# Recognizing the sheet face of Immunity protein 50

A β-sheet face that mixes aromatic and charged side chains poses a double problem. A binder has to cover the rings closely enough to displace water, while giving nearby charges either a partner or access to solvent. Immunity protein 50, from the Telluria group, presents such a face, bordered by loops, to a 114-residue nanobody. All structures and binding effects described here are computed, not measured.

Target sequence: MDERFLNWIEYLDNKAALANPFGGRSPSLDRLHLAQIVIGQAGDFHVSLNFAELPEPSPGRWAENGNDSVQLRLSFFDLNKLSISGAAHEGNLDVAASFGPDGQFKISSNQFNVELRYAYVSAALYPFNSAVFEEPKDWYRR

Starting nanobody: DVQLQESGGGLVQAGGSLRLSCAASGSIDDLVAVGWWRQAPGKEREFVARILGGDRIKLADSVKGRFTISIDSAENTLALQMNRLKPEDTAVYYCFAFQGDFYWGQGTQVTVSS

Computed backbone of the complex, before any changes:
């Protein structure tokens, strides 16, 4: 059986939302642009990570609609640990993201690192045209 | 896009009870999180309660033991049962949903008199 390994998508509490668009495969999280971090007031933490280009496979409708990439938004709830370290940055910050056992998640780069433990994680996908992309206002409003 | 509408607010004496409801435009069972925040005049918005993934309940410490949050799947509504109300519970109560983004209702006024 030549089934591709579904690694980080398997940690999501809403796996189908990502497995279906990506044909049962997990796109690499080794090089993403860190677009935004939101620390919520109720034990929630959200991160927006941009792929440099549409992953393969992805829905043909995304490219047909003029999109050349997709933003992955991860929303973590019921945090047991949150550690953020590093310096403020300007411009593109290339990061790697990884899921581990027992509710571990990390963002790693030379300048900026996040480590957290969570009880629940959901993901959403926002395809975009990189020439005109602007982060939607108030998506994290409470 | 989720539309939310609260109901059930009103005036009640301290020690009394109220039940708030929130109707959602789509299936409430498909939402990642649903819950309540409140805002008293001149104060910051304050978390009250939420249900995550349909079964993970969190309540603010100030309401534990007095408030109960639940989903009625048949009516497609979120409820907040508020017991032993105190004047400090006086606020506009907002229903919220999270599905990739946060969505908010318009709010319902709860007033607790001494």
């Amino acid at each position: 059986m030549d089934e591709r390994f579904l690694n980080w998508i398997e940690y999501l509490d809403n796996k189908a939302a990502l497995a279906n668009p990506f044909g049962g495969r997990s796109p690499s999280l080794d090089r993403l642009h860190l677009a935004q971090i939101v620390i919520g007031q109720a034990g929630d933490f959200h991160v927006s990570l941009n792929f440099a280009e549409l992953p393969e496979p992805s829905p043909g409708r995304w490219a047909e609609n003029g999109n050349d990439s997709v933003q992955l938004r991860l929303s973590f709830f019921d945090l047991n640990k949150l550690s953020i370290s590093g310096a403020a940055h300007e411009g593109n910050l290339d990061v790697a993201a990884s899921f581990g056992p027992d509710g571990q998640f990390k963002i790693s780069s030379n300048q900026f690192n996040v480590e957290l433990r969570y009880a629940y994680v959901s993901a959403a996908l926002y395809p975009f045209n990189s020439a005109v992309f602007e982060e939607p206002k108030d998506w994290y409003r409470r | 896009d989720v539309q939310l509408q609260e109901s059930g607010g009103g005036l009640v004496q301290a020690g009394g009870s109220l039940r708030l409801s929130c109707a959602a435009s789509g299936s409430i069972d498909d939402l990642v999180a649903v819950g309540w925040w409140r805002q008293a005049p001149g104060k910051e918005r304050e978390f009250v309660a939420r249900i995550l993934g349909g079964d993970r309940i969190k309540l603010a410490d100030s309401v534990k033991g007095r408030f109960t949050i639940s989903i009625d799947s048949a009516e497609n509504t979120l409820a907040l049962q508020m017991n032993r109300l105190k004047p400090e519970d006086t606020a506009v109560y907002y229903c919220f949903a999270f599905q990739g983004d946060f969505y908010w209702g318009q709010g319902t006024q709860v007033t607790v008199s001494s």

Numbering runs sequentially along each chain and follows no antibody scheme. Every substitution is in the nanobody, and each variant is made from the best design so far and compared with it.

## CDR3 and the middle of the sheet

The first variant is F98Y+G100V. In the nanobody's CDR3, F98 rests against the target's H46, S75 and F77, while the backbone of G100 hydrogen-bonds to target R73 and Y126. The variant ranks worse than the starting design, which is kept. No reliable placement emerges, so the new contacts are unknown, though both substitutions add bulk where room may be limited.

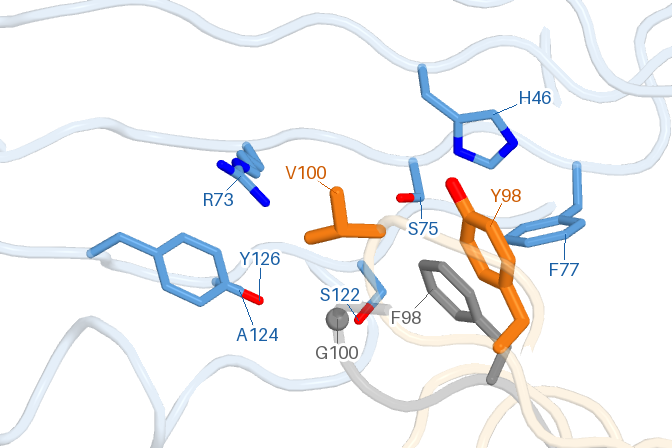
F98Y+G100V is shown near target H46, S75, F77 and Y126, with old side chains in gray, new ones in orange and target residues in blue. Each close-up shows one of several predicted models, with close polar atoms joined by dashes; only those that persist from model to model count as bonds in the text.

R56L+K58F+F102I spans CDR2 and CDR3. Nanobody R56 grazes target D78, A119 and Y120, K58 hydrogen-bonds to the backbone of target A42, and F102 lies against target H46 and Y140. Computed binding goes down. The modelled complex is too uncertain to show whether the lost charges or the lost ring at 102 matter more.

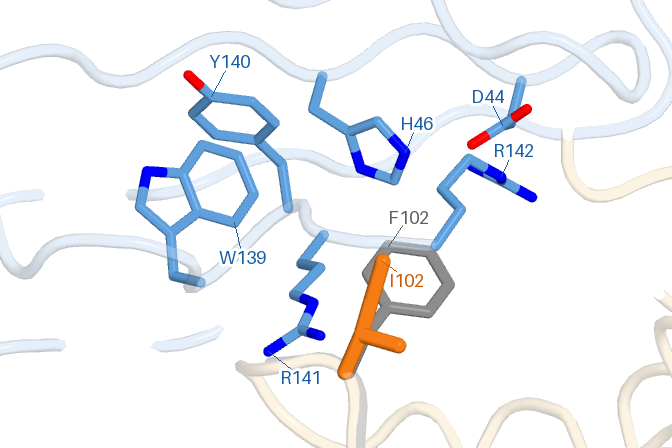
F102I is overlaid on the earlier design's pose, near target H46, W139 and Y140.

## CDR2 and the surface around target Y120

R50Q+L52I+G53Y alters CDR2 alone. Nanobody R50 forms a salt bridge with target D78, L52 touches target F77 and Y120, and G53 only brushes that same tyrosine. This variant ranks far better and becomes the best design so far, with all three substitutions carried forward.

The new Y53 lies against target D13 and Y120, I52 keeps the leucine's partners, and Q50 makes only faint contact with target A42. Elsewhere, nanobody F47 gains a backbone hydrogen bond to target Q41, D55 a hydrogen bond to target Y120, and R56 closer contact with target D78. Nanobody V32 loses touch with target Y120, as does D101 with target W139. The added ring plausibly covers surface that glycine leaves bare, but its share of the gain is not isolated.

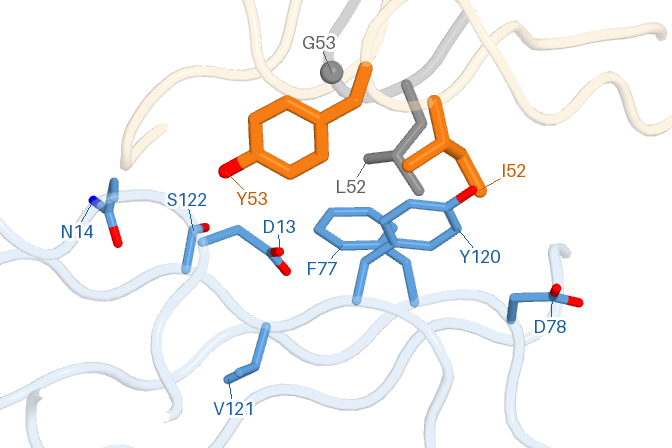
L52I+G53Y is shown beside target D13, F77 and Y120.

## Polar contacts and their aromatic neighbours

D55L+D101L exchanges two acids for leucines. Nanobody D55 hydrogen-bonds to target Y120, and D101 forms a salt bridge with target R73. The exchange is predicted to weaken binding greatly. L55 finds no lasting partner, while L101 meets target W139. That nonpolar contact appears to be poor compensation for the polar pairings given up.

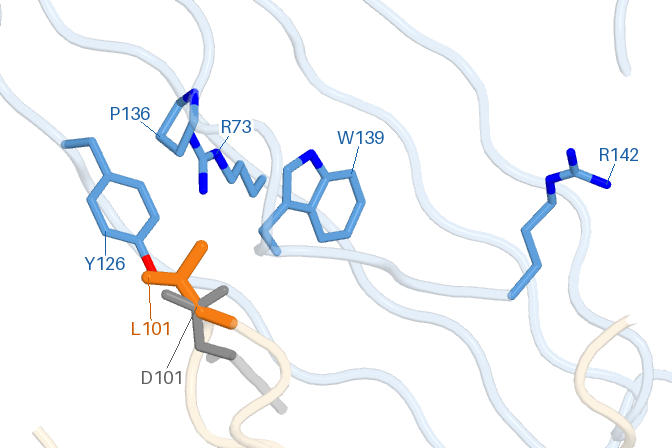
D101L is shown with target R73, Y126 and W139.

In R56P+F98L, the arginine being replaced touches target D78 and Y120 and pairs with the acid's charge, while the phenylalanine covers target H46, S75 and F77. Computed binding drops sharply, and no dependable arrangement is found. Proline cannot form the salt bridge and leucine lacks a flat ring, so either could contribute.

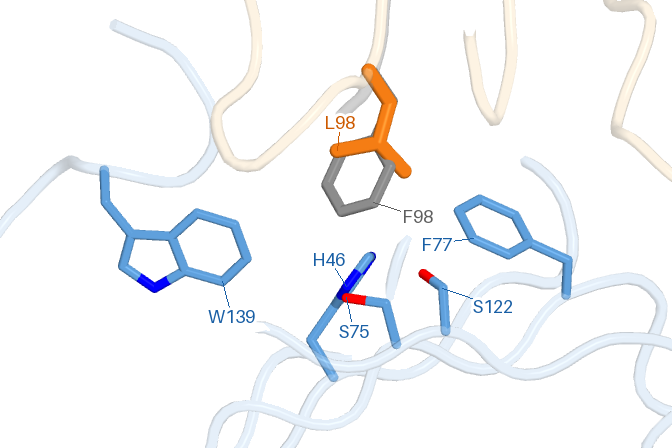
F98L is superimposed on the earlier design's pose, facing target H46, S75 and F77.

R56G+F102W removes the same partner of target D78 and enlarges the ring that sits against target H46, W139 and Y140. The pair is predicted to destabilize the complex severely. Without a trustworthy structure, a missing salt bridge and crowding by tryptophan both remain conjectures.

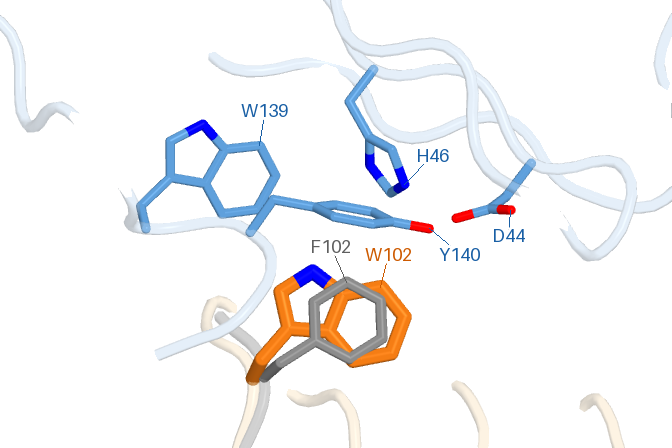
F102W is placed on the earlier design's pose, among target D44, H46, W139 and Y140.

I52K+G100V changes an isoleucine that contacts target F77 and Y120 and a glycine whose backbone bonds to target R73 and Y126. It ranks far worse, with its position on the target unresolved. Burying a charge beside two rings may be costly, and valine may restrict a backbone shape that glycine permits.

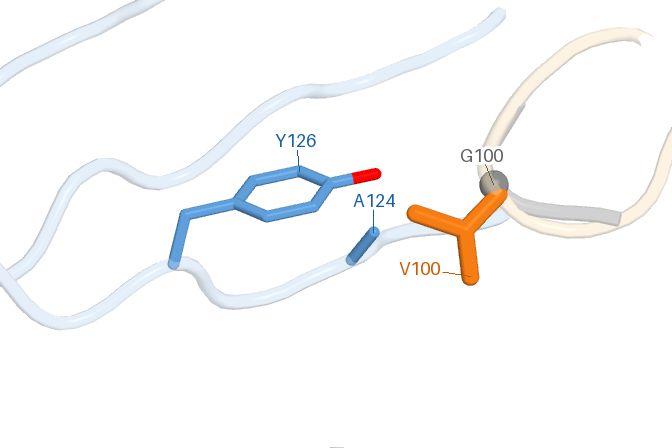
G100V is overlaid on the earlier design's pose, next to target A124 and Y126.

R56H+D101R involves two salt bridges, from nanobody R56 to target D78 and from nanobody D101 to target R73. The substitutions are predicted to diminish binding. H56 still touches target D78 and Y120 and hydrogen-bonds to the acid, while R101 pairs with target D138 and leans on target W139. Nanobody D55 loses its bond to target Y120, and F102 its contact with target W139. The new pairings seem not to repay those they displace.

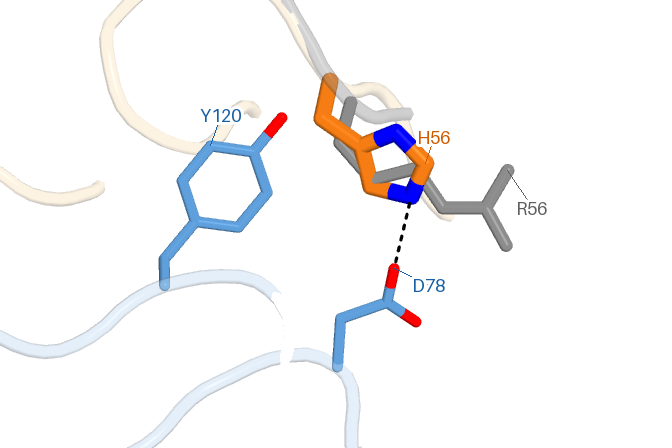
R56H is shown beside target D78 and Y120.

I52V+D55H+F98W acts on both sides of target F77. Nanobody I52 touches that ring and target Y120, D55 bonds to the same tyrosine, and F98 spans target H46, S75 and F77. Computed binding falls steeply, and the geometry is too doubtful to read. Tryptophan may be too large at 98, although either CDR2 substitution could also be responsible.

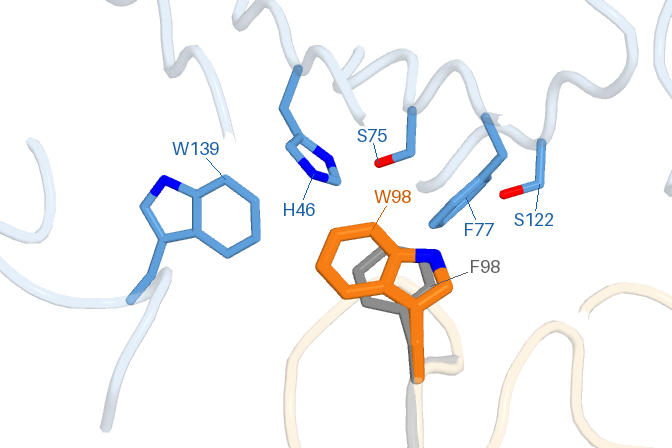
F98W is set onto the earlier design's pose, near target H46, S75 and F77.

Y53F+D101V+F102L takes the hydroxyl from the ring beside target D13 and Y120, removes the acid paired with target R73, and replaces the ring against target H46, W139 and Y140. The result ranks far worse. No credible binding mode is available to explain it, though valine certainly cannot sustain a salt bridge.

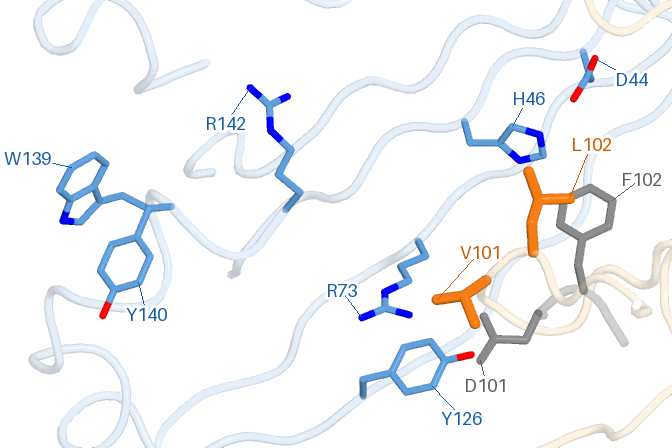
D101V+F102L is shown with target H46, R73, W139 and Y140.

Y53M+D101G+F102L changes the same residues, with the same original partners, this time using methionine at 53 and glycine at 101. Binding is predicted to weaken greatly, and the placement is again uncertain. Both variants lack the acid at 101 and the ring at 102, which suggests a shared cause without excluding position 53.

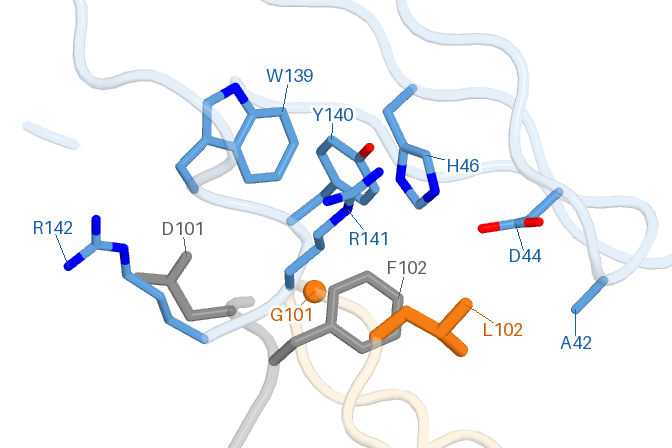
D101G+F102L is shown near target D44, H46, W139 and Y140.

## CDR1 and the flanks of target F77

V32F+K58R enlarges two residues with modest contacts: V32 in CDR1 touches target F77, and K58 rests against target A42. Computed binding goes up, and both substitutions join the best design so far.

F32 reaches across target D13, F77, Y120, V121 and S122. R58 stays against target A42, hydrogen-bonds to its backbone and forms a salt bridge with target D78. Nanobody Y53 gains a hydrogen bond to the backbone of target D13, while D55 loses its bond to target Y120. Broader coverage by the ring and arginine's ability to serve two acceptors probably both help, but their effects are not separated.

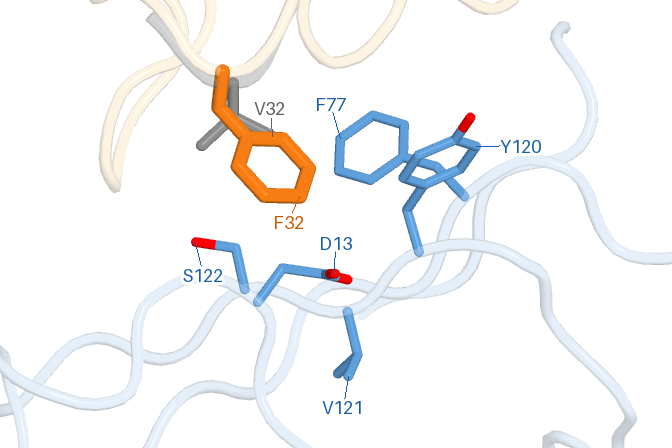
V32F is shown against target D13, F77, Y120, V121 and S122.

Y53V+F98Y starts from this updated design, where Y53 bonds to the backbone of target D13 and touches target Y120, and F98 covers target S75 and F77. The variant is predicted to destabilize the complex strongly. V53 retains only the contact with target Y120, whereas Y98 keeps its partners and adds a hydrogen bond to target S75. The loss at 53 may dominate, or the new bond may not repay the cost of stripping water from the hydroxyl.

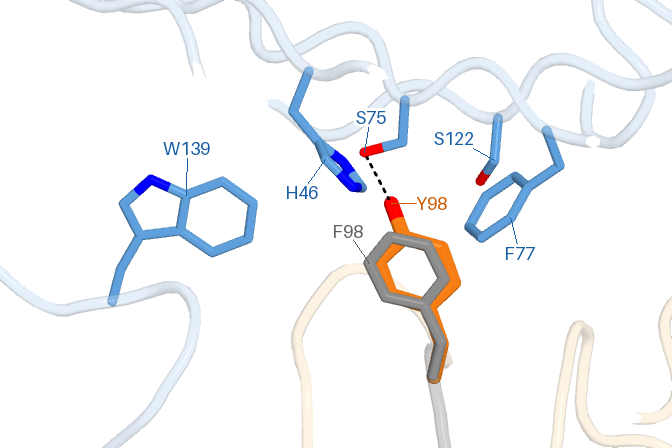
F98Y is shown with target H46, S75, F77 and S122.

## The region between target A42 and D78

In Q50Y+Y53F+F98S, the original glutamine and tyrosine hydrogen-bond to the target backbone at A42 and D13, respectively, and the phenylalanine lies over target S75 and F77. The variant ranks far worse. Y50 only skims target A42, F77 and D78, F53 touches target D13 and Y120 without the hydrogen bond, and S98 has no persistent contact.

Nanobody R56 loses close packing with target D78, R58 lets go of target A42, and framework R45 comes against the like charge of target R141. The damage appears to be spread across the interface.

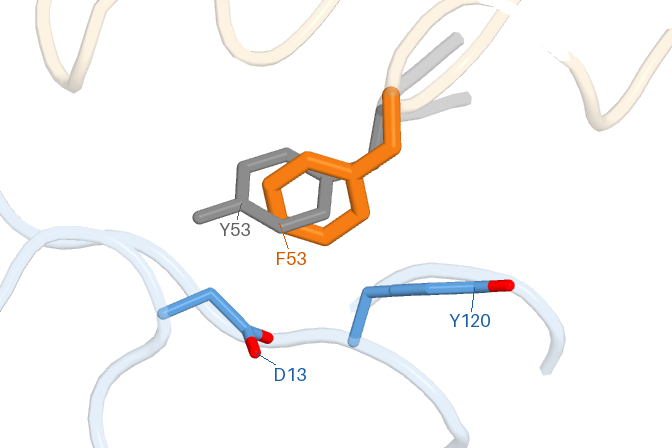
Y53F is shown beside target D13 and Y120.

Q50R+Y53P replaces the same two partners of the target backbone at A42 and D13. Computed binding goes down by a wide margin. R50 keeps the bond to target A42, touches target F77 and forms a salt bridge with target D78, but P53 holds no stable contact. Nanobody W104 gains a hydrogen bond to the backbone of target R142, and R56 loses packing with target D78. Since the arginine is well engaged, the likelier cause is proline, which removes a ring and may distort the loop.

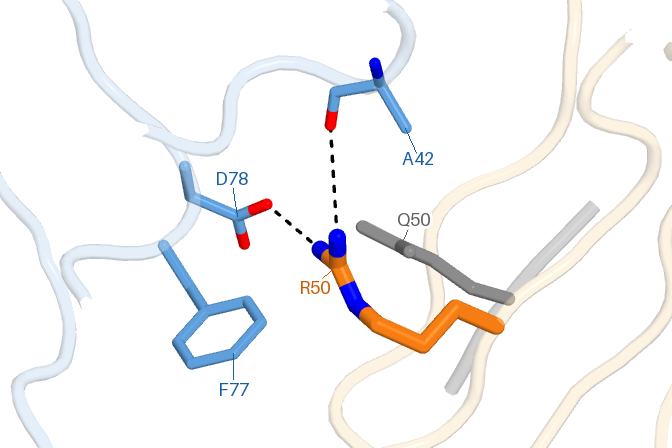
Q50R is shown among target A42, F77 and D78.

R58H+F98Y+F102M alters the arginine linking target A42 and D78, the ring over target S75 and F77, and the ring against target H46, W139 and Y140. Together the substitutions are predicted to diminish binding greatly. The model settles on no reliable arrangement, so contacts cannot explain the loss, though it agrees with the other variants at 98 and 102.

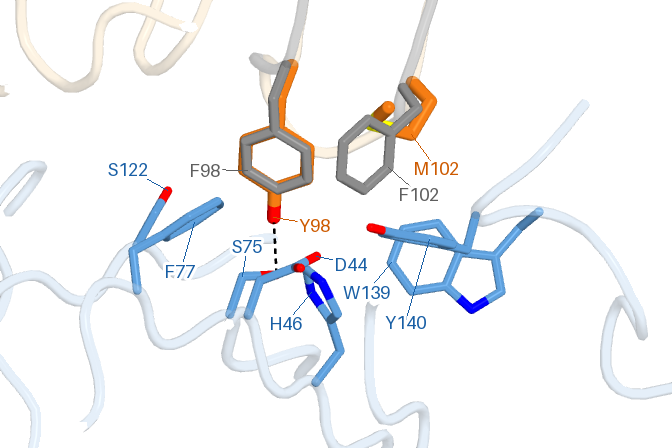
F98Y+F102M is shown with target H46, S75, F77, W139 and Y140.

Q50R+I52G replaces the glutamine bonded to the backbone of target A42 and the isoleucine lying against target F77 and Y120. The pair is predicted to strengthen binding greatly, and both substitutions are kept.

R50 hydrogen-bonds to the target's A42 backbone and to its Y120, rests against its F77 and forms a salt bridge with its D78. G52 scarcely reaches target Y120. Nanobody Y53 loses its bond to target D13, and R56 gives up both packing and its salt bridge with target D78. Removing the side chain at 52 may give arginine room to reach target Y120, a bond it does not make alongside leucine or isoleucine. Glycine is never tested alone, so the gain belongs to the pair.

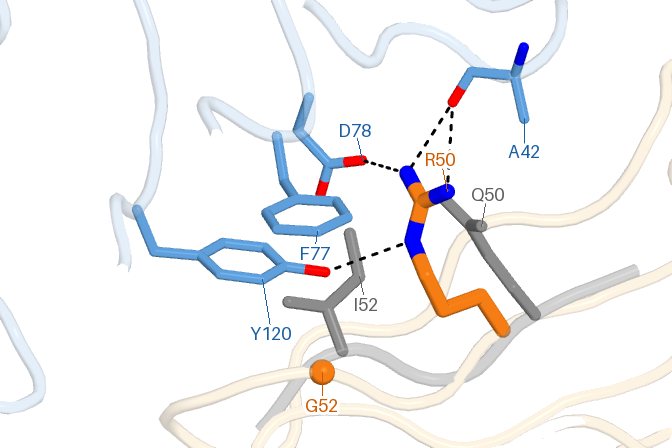
Q50R+I52G is shown with target A42, F77, D78 and Y120.

## The interface as a whole

This variant is the overall best. It ranks far better than the start, and its interface is predicted with confidence. Because position 50 returns to arginine, the net change is V32F+L52G+G53Y+K58R.

Final nanobody: DVQLQESGGGLVQAGGSLRLSCAASGSIDDLFAVGWWRQAPGKEREFVARIGYGDRIRLADSVKGRFTISIDSAENTLALQMNRLKPEDTAVYYCFAFQGDFYWGQGTQVTVSS

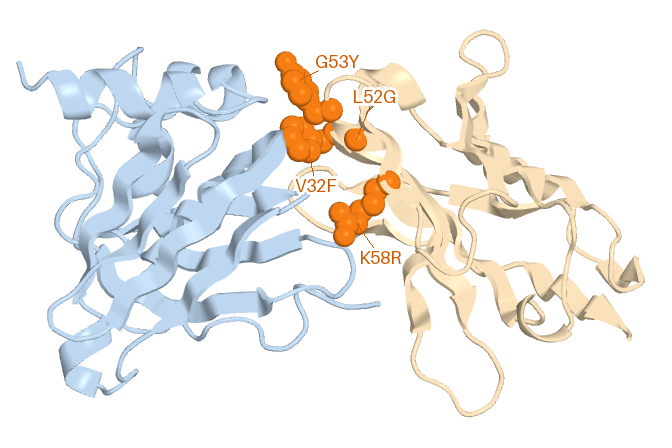
The final complex is shown with the target in pale blue, the nanobody in pale orange and side chains that differ from the start as orange spheres.

The predictions favor aromatic cover across this face. Nanobody F32 and Y53 share the surface around target D13 and Y120, F98 covers target S75 and F77, and F102 meets target H46 and Y140. At the border, framework residues W37, R45, F47 and W104 contact the target loops bearing Q41 and R142, though no variant tests them.

The favored polar groups are closely matched to their partners. Arginines at nanobody positions 50 and 58 each engage target D78 and the A42 backbone, with glycine at 52 apparently leaving space. In CDR3, aspartate at 101 pairs with target R73, and the backbone of glycine at 100 bonds to target Y126.

The predictions disfavor variants that replace either CDR3 phenylalanine, remove the tyrosine at 53, put valine at 100, or neutralize or reverse the charge at 101. All those substituted at 55 or 56 also rank worse. Because every variant combines substitutions, these are recurring patterns and not isolated effects. Together they favor rings fitted to the target's aromatic patches, with complementary charges facing its D78 and R73.